# An antibody Fv against phosphoribosylamine–glycine ligase

The binder covers a mixed surface of phosphoribosylamine–glycine ligase from Enterobacterales: exposed loops, neighbouring strands and the end of a helix. Acidic and basic side chains lie here among hydrophobic patches and accessible backbone groups.

Target sequence: MKVLVIGNGGREHALAWKAAQSPLVDTVFVAPGNAGTALEPALQNVAIGVTDIPALLSFAQNEKIDLTSSARKRRW

Starting Fv: VH: QVQLQESGAEVMKPGASVKISCKATGYDITDSSMEWVKQRPGHGLEWIGEIKIFNGKTYYNEKFKGKATFTADTSSNTAYMQLSSLTSEDSAVYYCARSRIRRQYWGQGTTLTVSS VL: DIELTQSPATLSVTPGDSVSLSCRASQSTVTPPHWYQQKSHESPRLLIKYAYRRLSGIPSRFSGSGSGTDFTLSINSVETEDFGMYFCQQLYNGTYTFGGGTKLEIK

Co-folded model of the target and the binder:
């Protein structure tokens, strides 16, 4: 399972880190993430801003994202 | 320890079908995707596609639609790729692979020879 | 479709030399490419993900750089175990495409 977490704050870091602990999760992407998530071996930052909906949709389609999440309950 | 063990080498006639297996040990295949890759001498590596075993969704490179079919048997922890209507262009080494963020695991490769 | 052009096709070097391998994409993509190594009689091995990220266990002499359509794999001070094929791989429109490869061989 591939997971995309949208955000750049500490809540998104915690959410992404927890998702990455699941045996069902292959990769957790964080868009855009922050310096803390960039240092996490279990997370992959993606240089796409939280408001760039077209780029986020294209990324999700290309990477075959199974689950998209945000600490602020953002949806597309 | 995660390992992917592929089935042995195959020699086939044109027009036949073959089913290559990829047995996983050290994890449950329903936990992730399985990818398949073709390698011919002089043609490099080609991504055939993948199966998300947890939901059964398949994704094929357009070049291999109609040629390759992915299945899995969760009770034997084994993924399969069937190749149909074999031609000499199908003679290659075929790999299964599993990717995680920090590690990638590959089968040892299955050599397929299609000859008249 | 996306095409990946790797150059040169062959690099002949002496152990201890530093080298750069080029991967040029026919168009820009949302995510940058990955780099693979394949030694004789072995399965491919992922070295670098997303242009820059070395995988666990990959020596620090390997590094990736580049942006847009132009990417480079660098090997500082080639060791004898580094000889083999190197491929870039790009995700575009849901499909992974490999470049044609660069053969790194002993001079």
């Amino acid at each position: 399972m591939k997971v995309l977490v949208i955000g750049n704050g500490g809540r998104e870091h915690a959410l992404a880190w927890k998702a990455a602990q699941s045996p069902l999760v292959d990769t957790v992407f964080v868009a855009p993430g922050n310096a803390g998530t960039a240092l996490e071996p279990a997370l992959q930052n993606v240089a796409i801003g939280v408001t760039d909906i077209p780029a986020l949709l294209s990324f999700a389609q290309n990477e075959k994202i199974d689950l998209t999440s945000s600490a602020r309950k953002r949806r597309w | 320890q995660v390992q992917l063990q592929e089935s042995g080498a195959e020699v086939m006639k044109p027009g036949a079908s073959v089913k290559i297996s990829c047995k996983a040990t050290g994890y449950d295949i329903t936990d992730s995707s399985m990818e398949w890759v073709k390698q011919r001498p002089g043609h490099g590596l080609e991504w055939i596609g993948e199966i998300k075993i947890f939901n059964g969704k398949t994704y094929y490179n357009e070049k291999f639609k109609g040629k390759a079919t992915f299945t899995a048997d969760t009770s034997s922890n084994t993924a399969y790729m069937q190749l149909s209507s074999l031609t000499s262009e199908d003679s290659a080494v075929y790999y299964c692979a599993r990717s995680r963020i920090r590690r990638q695991y590959w089968g040892q490769g299955t050599t397929l020879t299609v000859s008249s | 479709d996306i095409e990946l052009t790797q150059s040169p096709a062959t690099l002949s070097v002496t152990p201890g030399d530093s080298v750069s391998l080029s991967c040029r994409a026919s168009q820009s993509t949302v995510t940058p490419p990955h780099w693979y190594q394949q030694k004789s009689h072995e399965s491919p091995r992922l070295l670098i993900k997303y242009a820059y990220r070395r995988l666990s266990g990959i020596p620090s002499r390997f590094s990736g750089s580049g942006s847009g359509t132009d990417f480079t794999l660098s090997i500082n001070s080639v060791e004898t175990e580094d000889f083999g094929m190197y491929f870039c791989q790009q995700l575009y429109n849901g499909t992974y495409t490999f470049g044609g490869g660069t053969k790194l061989e002993i001079k």

Every structure and outcome here is computed, and nothing has been measured. H: and L: mark the binder's heavy and light chains, and unprefixed numbered residues belong to the target. Numbering runs sequentially along each chain, not by an antibody scheme. Each mutant is built on and compared with the reference, the best design so far.

## Around Lys64 and Asp26

The first mutant combines H:Glu50 to Phe with H:Ile101 to Leu. The glutamate forms a salt bridge with Lys64, while the isoleucine packs against Thr27 and Ala42 and shares a backbone hydrogen bond with Asp26. With these edits, binding should weaken sharply. The pose shifts, the phenylalanine finds no steady partner, and the leucine meets Ala42 and Leu43 without the Asp26 bond. Either lost polar link could be responsible.

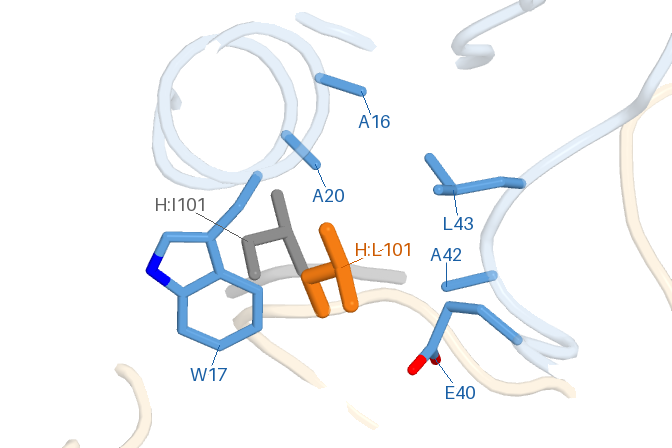
H:Ile101 to Leu near Ala42 and Leu43, with the old binder overlaid on the new pose (old side chain gray, new orange, target residues blue). Only one of the repeated predictions is pictured each time, with dashes for its possible hydrogen bonds; a bond that most other predictions lack is treated as absent in the text.

Next come H:Asp31 to Glu and H:Tyr59 to Arg, at residues resting on Pro23 and Leu24 and on Lys64, respectively. The mutant gives a large predicted loss of affinity. The glutamate keeps only Leu24. The arginine bonds to the Asn62 backbone but brings positive charge near Lys2, and the H:Glu50 salt bridge disappears. A cation probably suits this lysine-rich corner poorly.

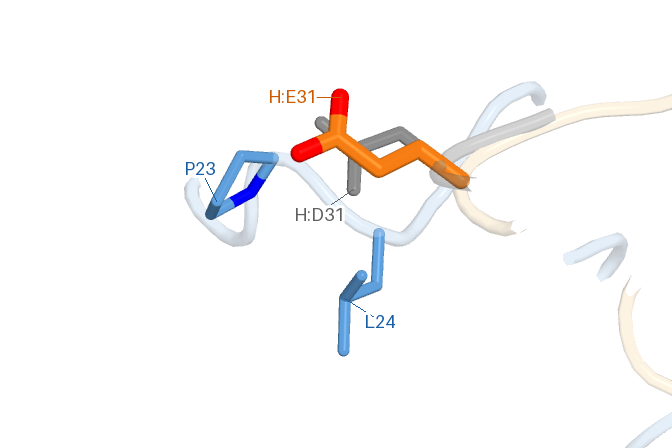
H:Asp31 to Glu beside Pro23 and Leu24.

H:Tyr59 to Leu, H:Ile101 to Ser and L:Leu91 to Ile alter residues touching Lys64, the Asp26 region, and Asn62 and Glu63, respectively. The computed effect on binding is strongly unfavorable. Positions H:59 and L:91 keep their partners, but the serine only grazes Asp26, and H:Arg100 loses its bond to Val25. Serine may be too small to seat CDR-H3.

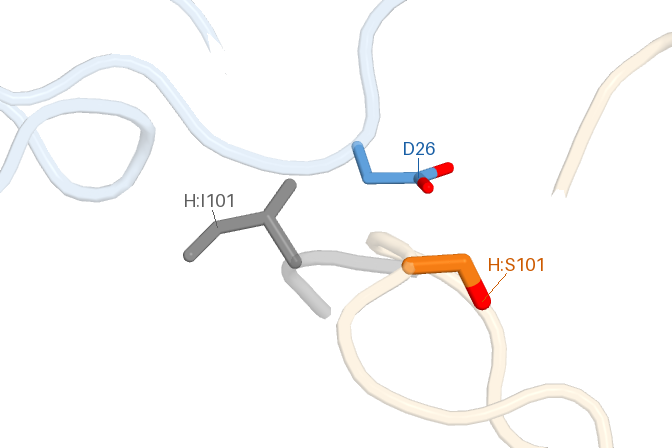
H:Ile101 to Ser near Asp26, with the old binder overlaid on the new pose.

## The helix end and the Asp26 loop

L:Tyr50 to Val replaces a ring lying against Phe29 and Gln44, and L:Gly94 to Thr adds a side chain where the backbone bonds to Asn62 and Lys64. This mutant is predicted to bind about as well as the reference, which stays. Valine retains only Gln44, while threonine keeps the backbone bonds and adds packing on both partners. The changes may offset each other, or both may be minor.

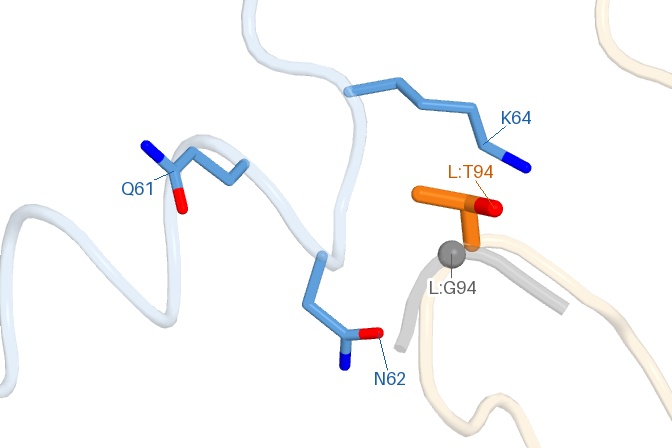
L:Gly94 to Thr beside Gln61, Asn62 and Lys64.

L:Leu55 to Met, at a position without steady target contact, is paired with L:Leu91 to Ile, beside Asn62 and Glu63. Binding should strengthen, and the mutant becomes the reference. The methionine still has no partner, and the isoleucine touches only Asn62. However, L:Val30 gains Ala55 and Ser58, and L:Thr31 bonds to Asn62, suggesting an indirect benefit from CDR-L1 settling against the helix.

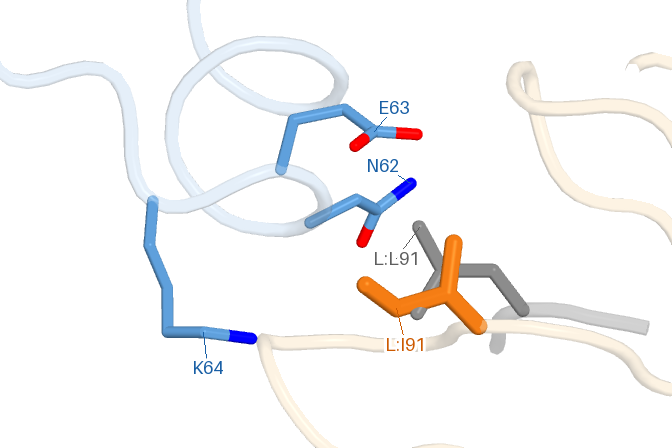
L:Leu91 to Ile beside Asn62, Glu63 and Lys64.

H:Asp31 to Glu returns, now with H:Ile101 to His. The aspartate contacts Pro23 and Leu24, and the isoleucine contacts Asp26, Thr27, Ala42 and Gln44. The result is a predicted affinity gain, and both edits are carried forward. The glutamate touches only Pro23. The histidine keeps the backbone link to Asp26 and adds packing and hydrogen bonds along the backbone of Ala20, Asp26 and Ala42, although H:Arg100 loses its Asp26 salt bridge. A ring that both fills space and bonds to exposed backbone is the likelier contributor.

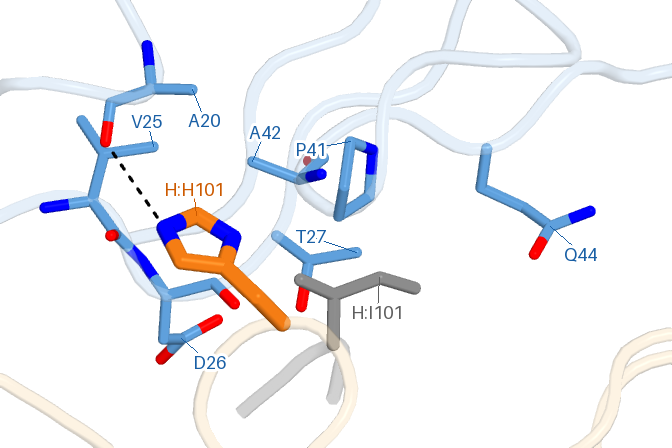
H:Ile101 to His among Ala20, Asp26 and Ala42.

The next mutant carries H:Asp28 to Pro, L:Val30 to Pro and L:Thr31 to Ser. The aspartate has no steady contact, the valine lies on Ala55, Ser58 and Phe59, and the threonine bonds to Asn62. The modelled effect is favorable, making this the new reference. H:Pro28 stays off the target, L:Pro30 covers Ser58, Phe59 and Asn62, and the serine bonds to Glu63. H:His101 also reaches Val25. The prolines may stiffen their loops usefully, though no edit is tested alone.

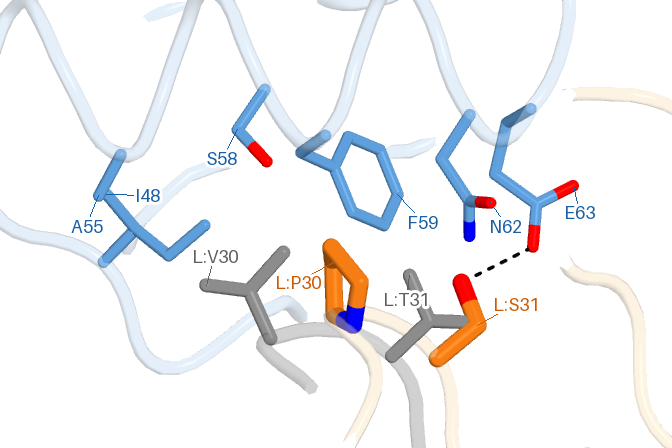
L:Val30 to Pro and L:Thr31 to Ser near Ser58, Phe59, Asn62 and Glu63.

H:His101 to Ile and L:Ser31 to Thr restore earlier residues, replacing the ring bonded to Ala20, Val25, Asp26 and Ala42 and the serine bonded to Glu63. The mutant is expected to bind less well than the reference. Threonine preserves the Glu63 bond, whereas isoleucine packs on Thr27 and Ala42 with only its backbone link to Asp26. The histidine's side-chain bonds therefore seem the more important loss.

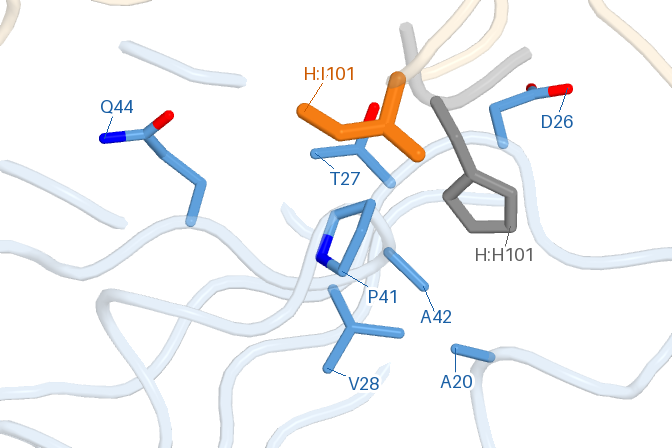
H:His101 to Ile near Ala20, Asp26, Thr27 and Ala42.

## CDR-L3 and CDR-H2 near Lys64 and Asp66

H:Asn55 to Pro and H:Ser99 to Asp change residues that only brush Asp66 and Asp26, while L:Gly94 to Pro changes one whose backbone bonds to Asn62 and Lys64. Together they should weaken binding greatly. L:Pro94 loses those bonds, plausibly because proline lacks an amide hydrogen and restricts the backbone. H:Pro55 has no steady contact, and neighbouring H:Phe54 leaves Met1 and Asp66, so the damage may be shared.

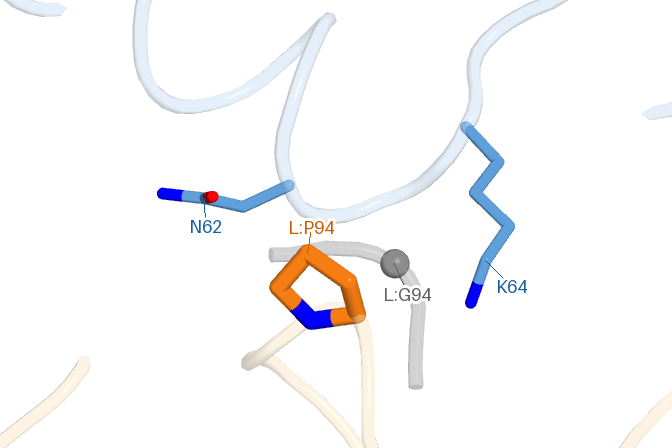
L:Gly94 to Pro beside Asn62 and Lys64.

H:Ser99 to Leu, at the fringe of Asp26, accompanies L:Tyr96 to Gly, which replaces a residue now bonded to Lys2. Predicted affinity falls. Neither new residue holds the target, and both H:Arg100 and H:His101 lose their bonds to Ala20. The missing tyrosine and a disturbed CDR-H3 are both plausible causes.

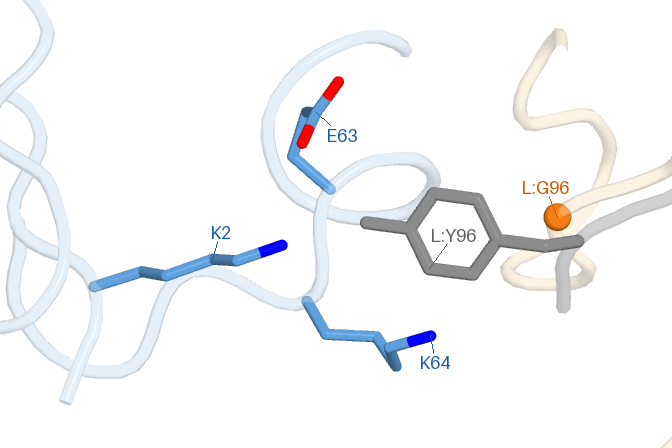
L:Tyr96 to Gly near Lys2, Glu63 and Lys64.

H:Lys52 to Asp reverses a charge that pairs with Asp66 and bonds to the Lys64 backbone. It comes with L:Pro30 to Trp, on Ser58, Phe59 and Asn62. The computed effect is unfavorable. Tryptophan finds Ile48, Ala55 and Phe59, but the aspartate faces the like-charged Asp66, and H:Phe54 slips from Met1 and Asp66. Losing the charge pair probably outweighs any new hydrophobic packing.

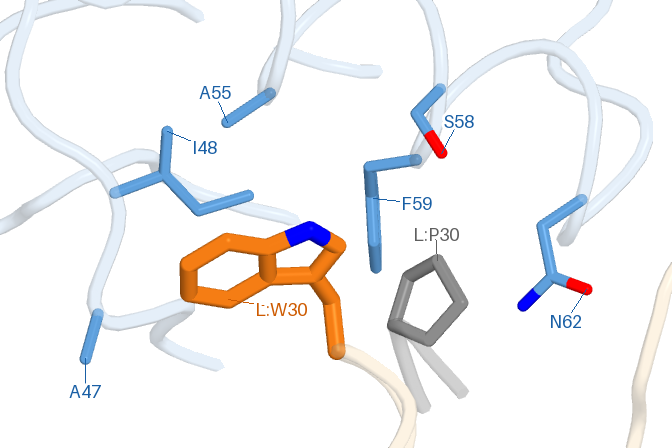
L:Pro30 to Trp near Ile48, Ala55 and Phe59.

H:Glu50 to Trp, H:Lys52 to Asp and H:Phe54 to Lys replace the salt-bridge partners of Lys64 and Asp66 and the ring on Met1 and Asp66. This mutant is predicted to bind far less well than the reference. The tryptophan has no steady partner, the aspartate scarcely reaches Met1, and the lysine lies on Leu24. With both salt bridges gone, CDR-H2 appears to lose its register, and H:His101 also loosens.

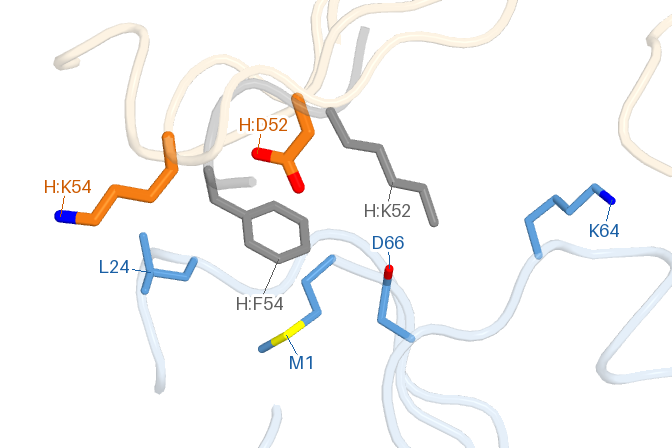
H:Lys52 to Asp and H:Phe54 to Lys near Met1, Leu24, Lys64 and Asp66.

## Backbone contacts of CDR-H3 and the light chain

H:Arg100 to Thr joins H:His101 to Ile. The arginine bonds to the backbone of Ala20, Ser22 and Val25, next to the histidine's network around Asp26 and Ala42. Binding should weaken. Threonine merely packs on Asp26, and isoleucine returns to Thr27 and Ala42. Neither seems able to replace the long-reaching hydrogen bonds of the old side chains.

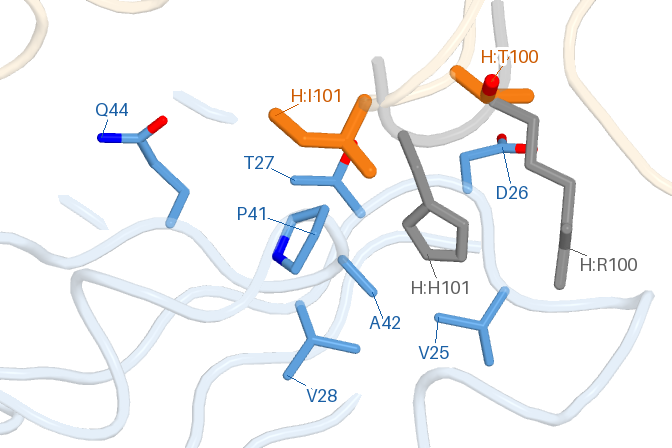
H:Arg100 to Thr and H:His101 to Ile near Asp26, Thr27 and Ala42.

H:Phe54 to Pro, L:Arg53 to Leu and L:Gly94 to Asp affect, respectively, packing on Met1 and Asp66, bonds to the Glu40 and Leu43 backbone, and links to Asn62 and Lys64. The mutant shows a predicted affinity loss. The aspartate preserves its backbone links, but the proline loses contact and the leucine only packs on Gln44. Those two edits are the likelier causes.

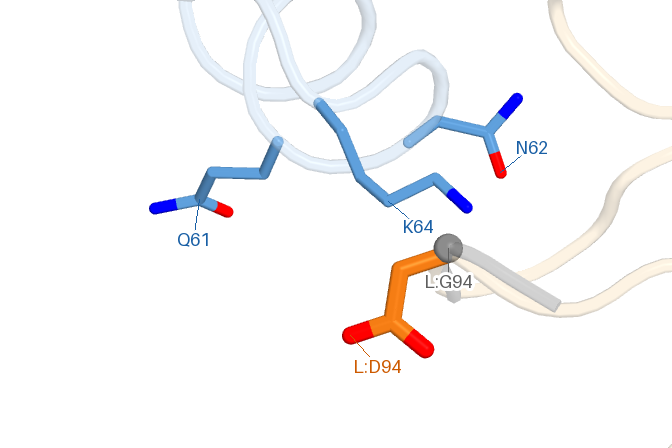
L:Gly94 to Asp beside Gln61, Asn62 and Lys64.

H:Arg100 to Thr is now paired with L:Gly94 to Ser, altering the contacts along Ala20 to Asp26 and at Asn62 and Lys64. The modelled effect is strongly unfavorable. Serine keeps the backbone links and adds a bond to Gln61, but threonine hardly reaches Asp26, and H:His101 loses Ala20 and its Val25 bond. The arginine may help position its neighbour, although the contacts do not explain why this loss exceeds that of the earlier threonine mutant.

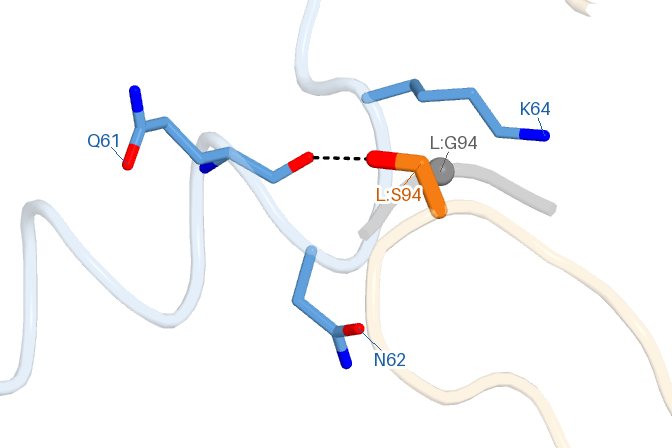
L:Gly94 to Ser beside Gln61, Asn62 and Lys64.

H:Arg100 to Glu reverses the charge of the residue bonded to Ala20, Ser22 and Val25, and L:Thr95 to Ile changes one that grazes Lys64. The mutant is expected to bind less well than the reference. Isoleucine remains peripheral, while glutamate forms a salt bridge with Lys2. That bridge apparently cannot repay the lost backbone bonds, including those from H:His101 to Ala20 and Val25.

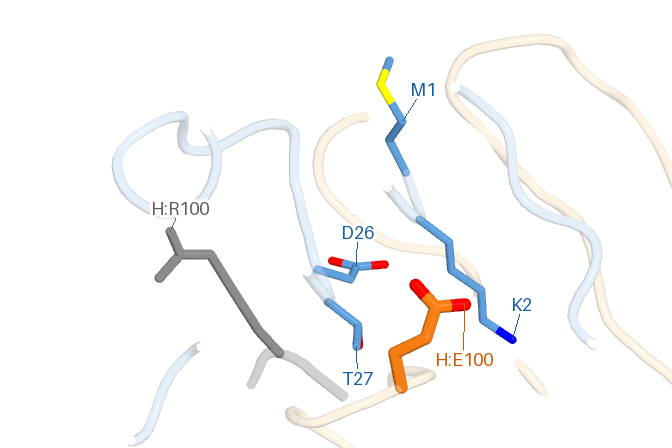
H:Arg100 to Glu near Lys2 and Asp26, with the old binder overlaid on the new pose.

## The complete interface

The best design carries H:Asp28 to Pro, H:Asp31 to Glu, H:Ile101 to His, L:Val30 to Pro, L:Thr31 to Ser, L:Leu55 to Met and L:Leu91 to Ile. It is predicted to bind far better than the starting Fv, with a confidently modelled interface.

Final Fv: VH: QVQLQESGAEVMKPGASVKISCKATGYPITESSMEWVKQRPGHGLEWIGEIKIFNGKTYYNEKFKGKATFTADTSSNTAYMQLSSLTSEDSAVYYCARSRHRRQYWGQGTTLTVSS VL: DIELTQSPATLSVTPGDSVSLSCRASQSTPSPPHWYQQKSHESPRLLIKYAYRRMSGIPSRFSGSGSGTDFTLSINSVETEDFGMYFCQQIYNGTYTFGGGTKLEIK

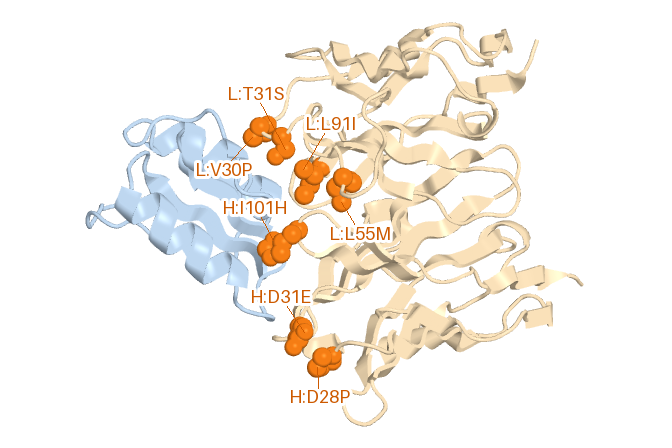
The final complex, with the target pale blue, the binder pale orange and side chains that differ from the start as orange spheres.

The predictions favor side chains that hydrogen-bond to the target's exposed backbone: arginine at H:100 and histidine at H:101 around Ala20 to Asp26 and Ala42, and arginine at L:53 for Glu40 and Leu43. They also favor complementary charges, with H:Glu50 facing Lys64 and H:Lys52 facing Asp66, flanked by aromatic rings at H:54 and H:59. Along the helix, the preferred set is a compact proline at L:30, a small hydroxyl at L:31 and isoleucine at L:91. The L:94 backbone should remain free to bond with Asn62 and Lys64, with L:Tyr96 reaching Lys2 nearby.

Although every mutant combines edits, the computed losses argue against bulky aromatics at H:50, acid at H:52, a cation at H:59, short or acidic residues at H:100, serine or aliphatic residues at H:101, and proline at L:94.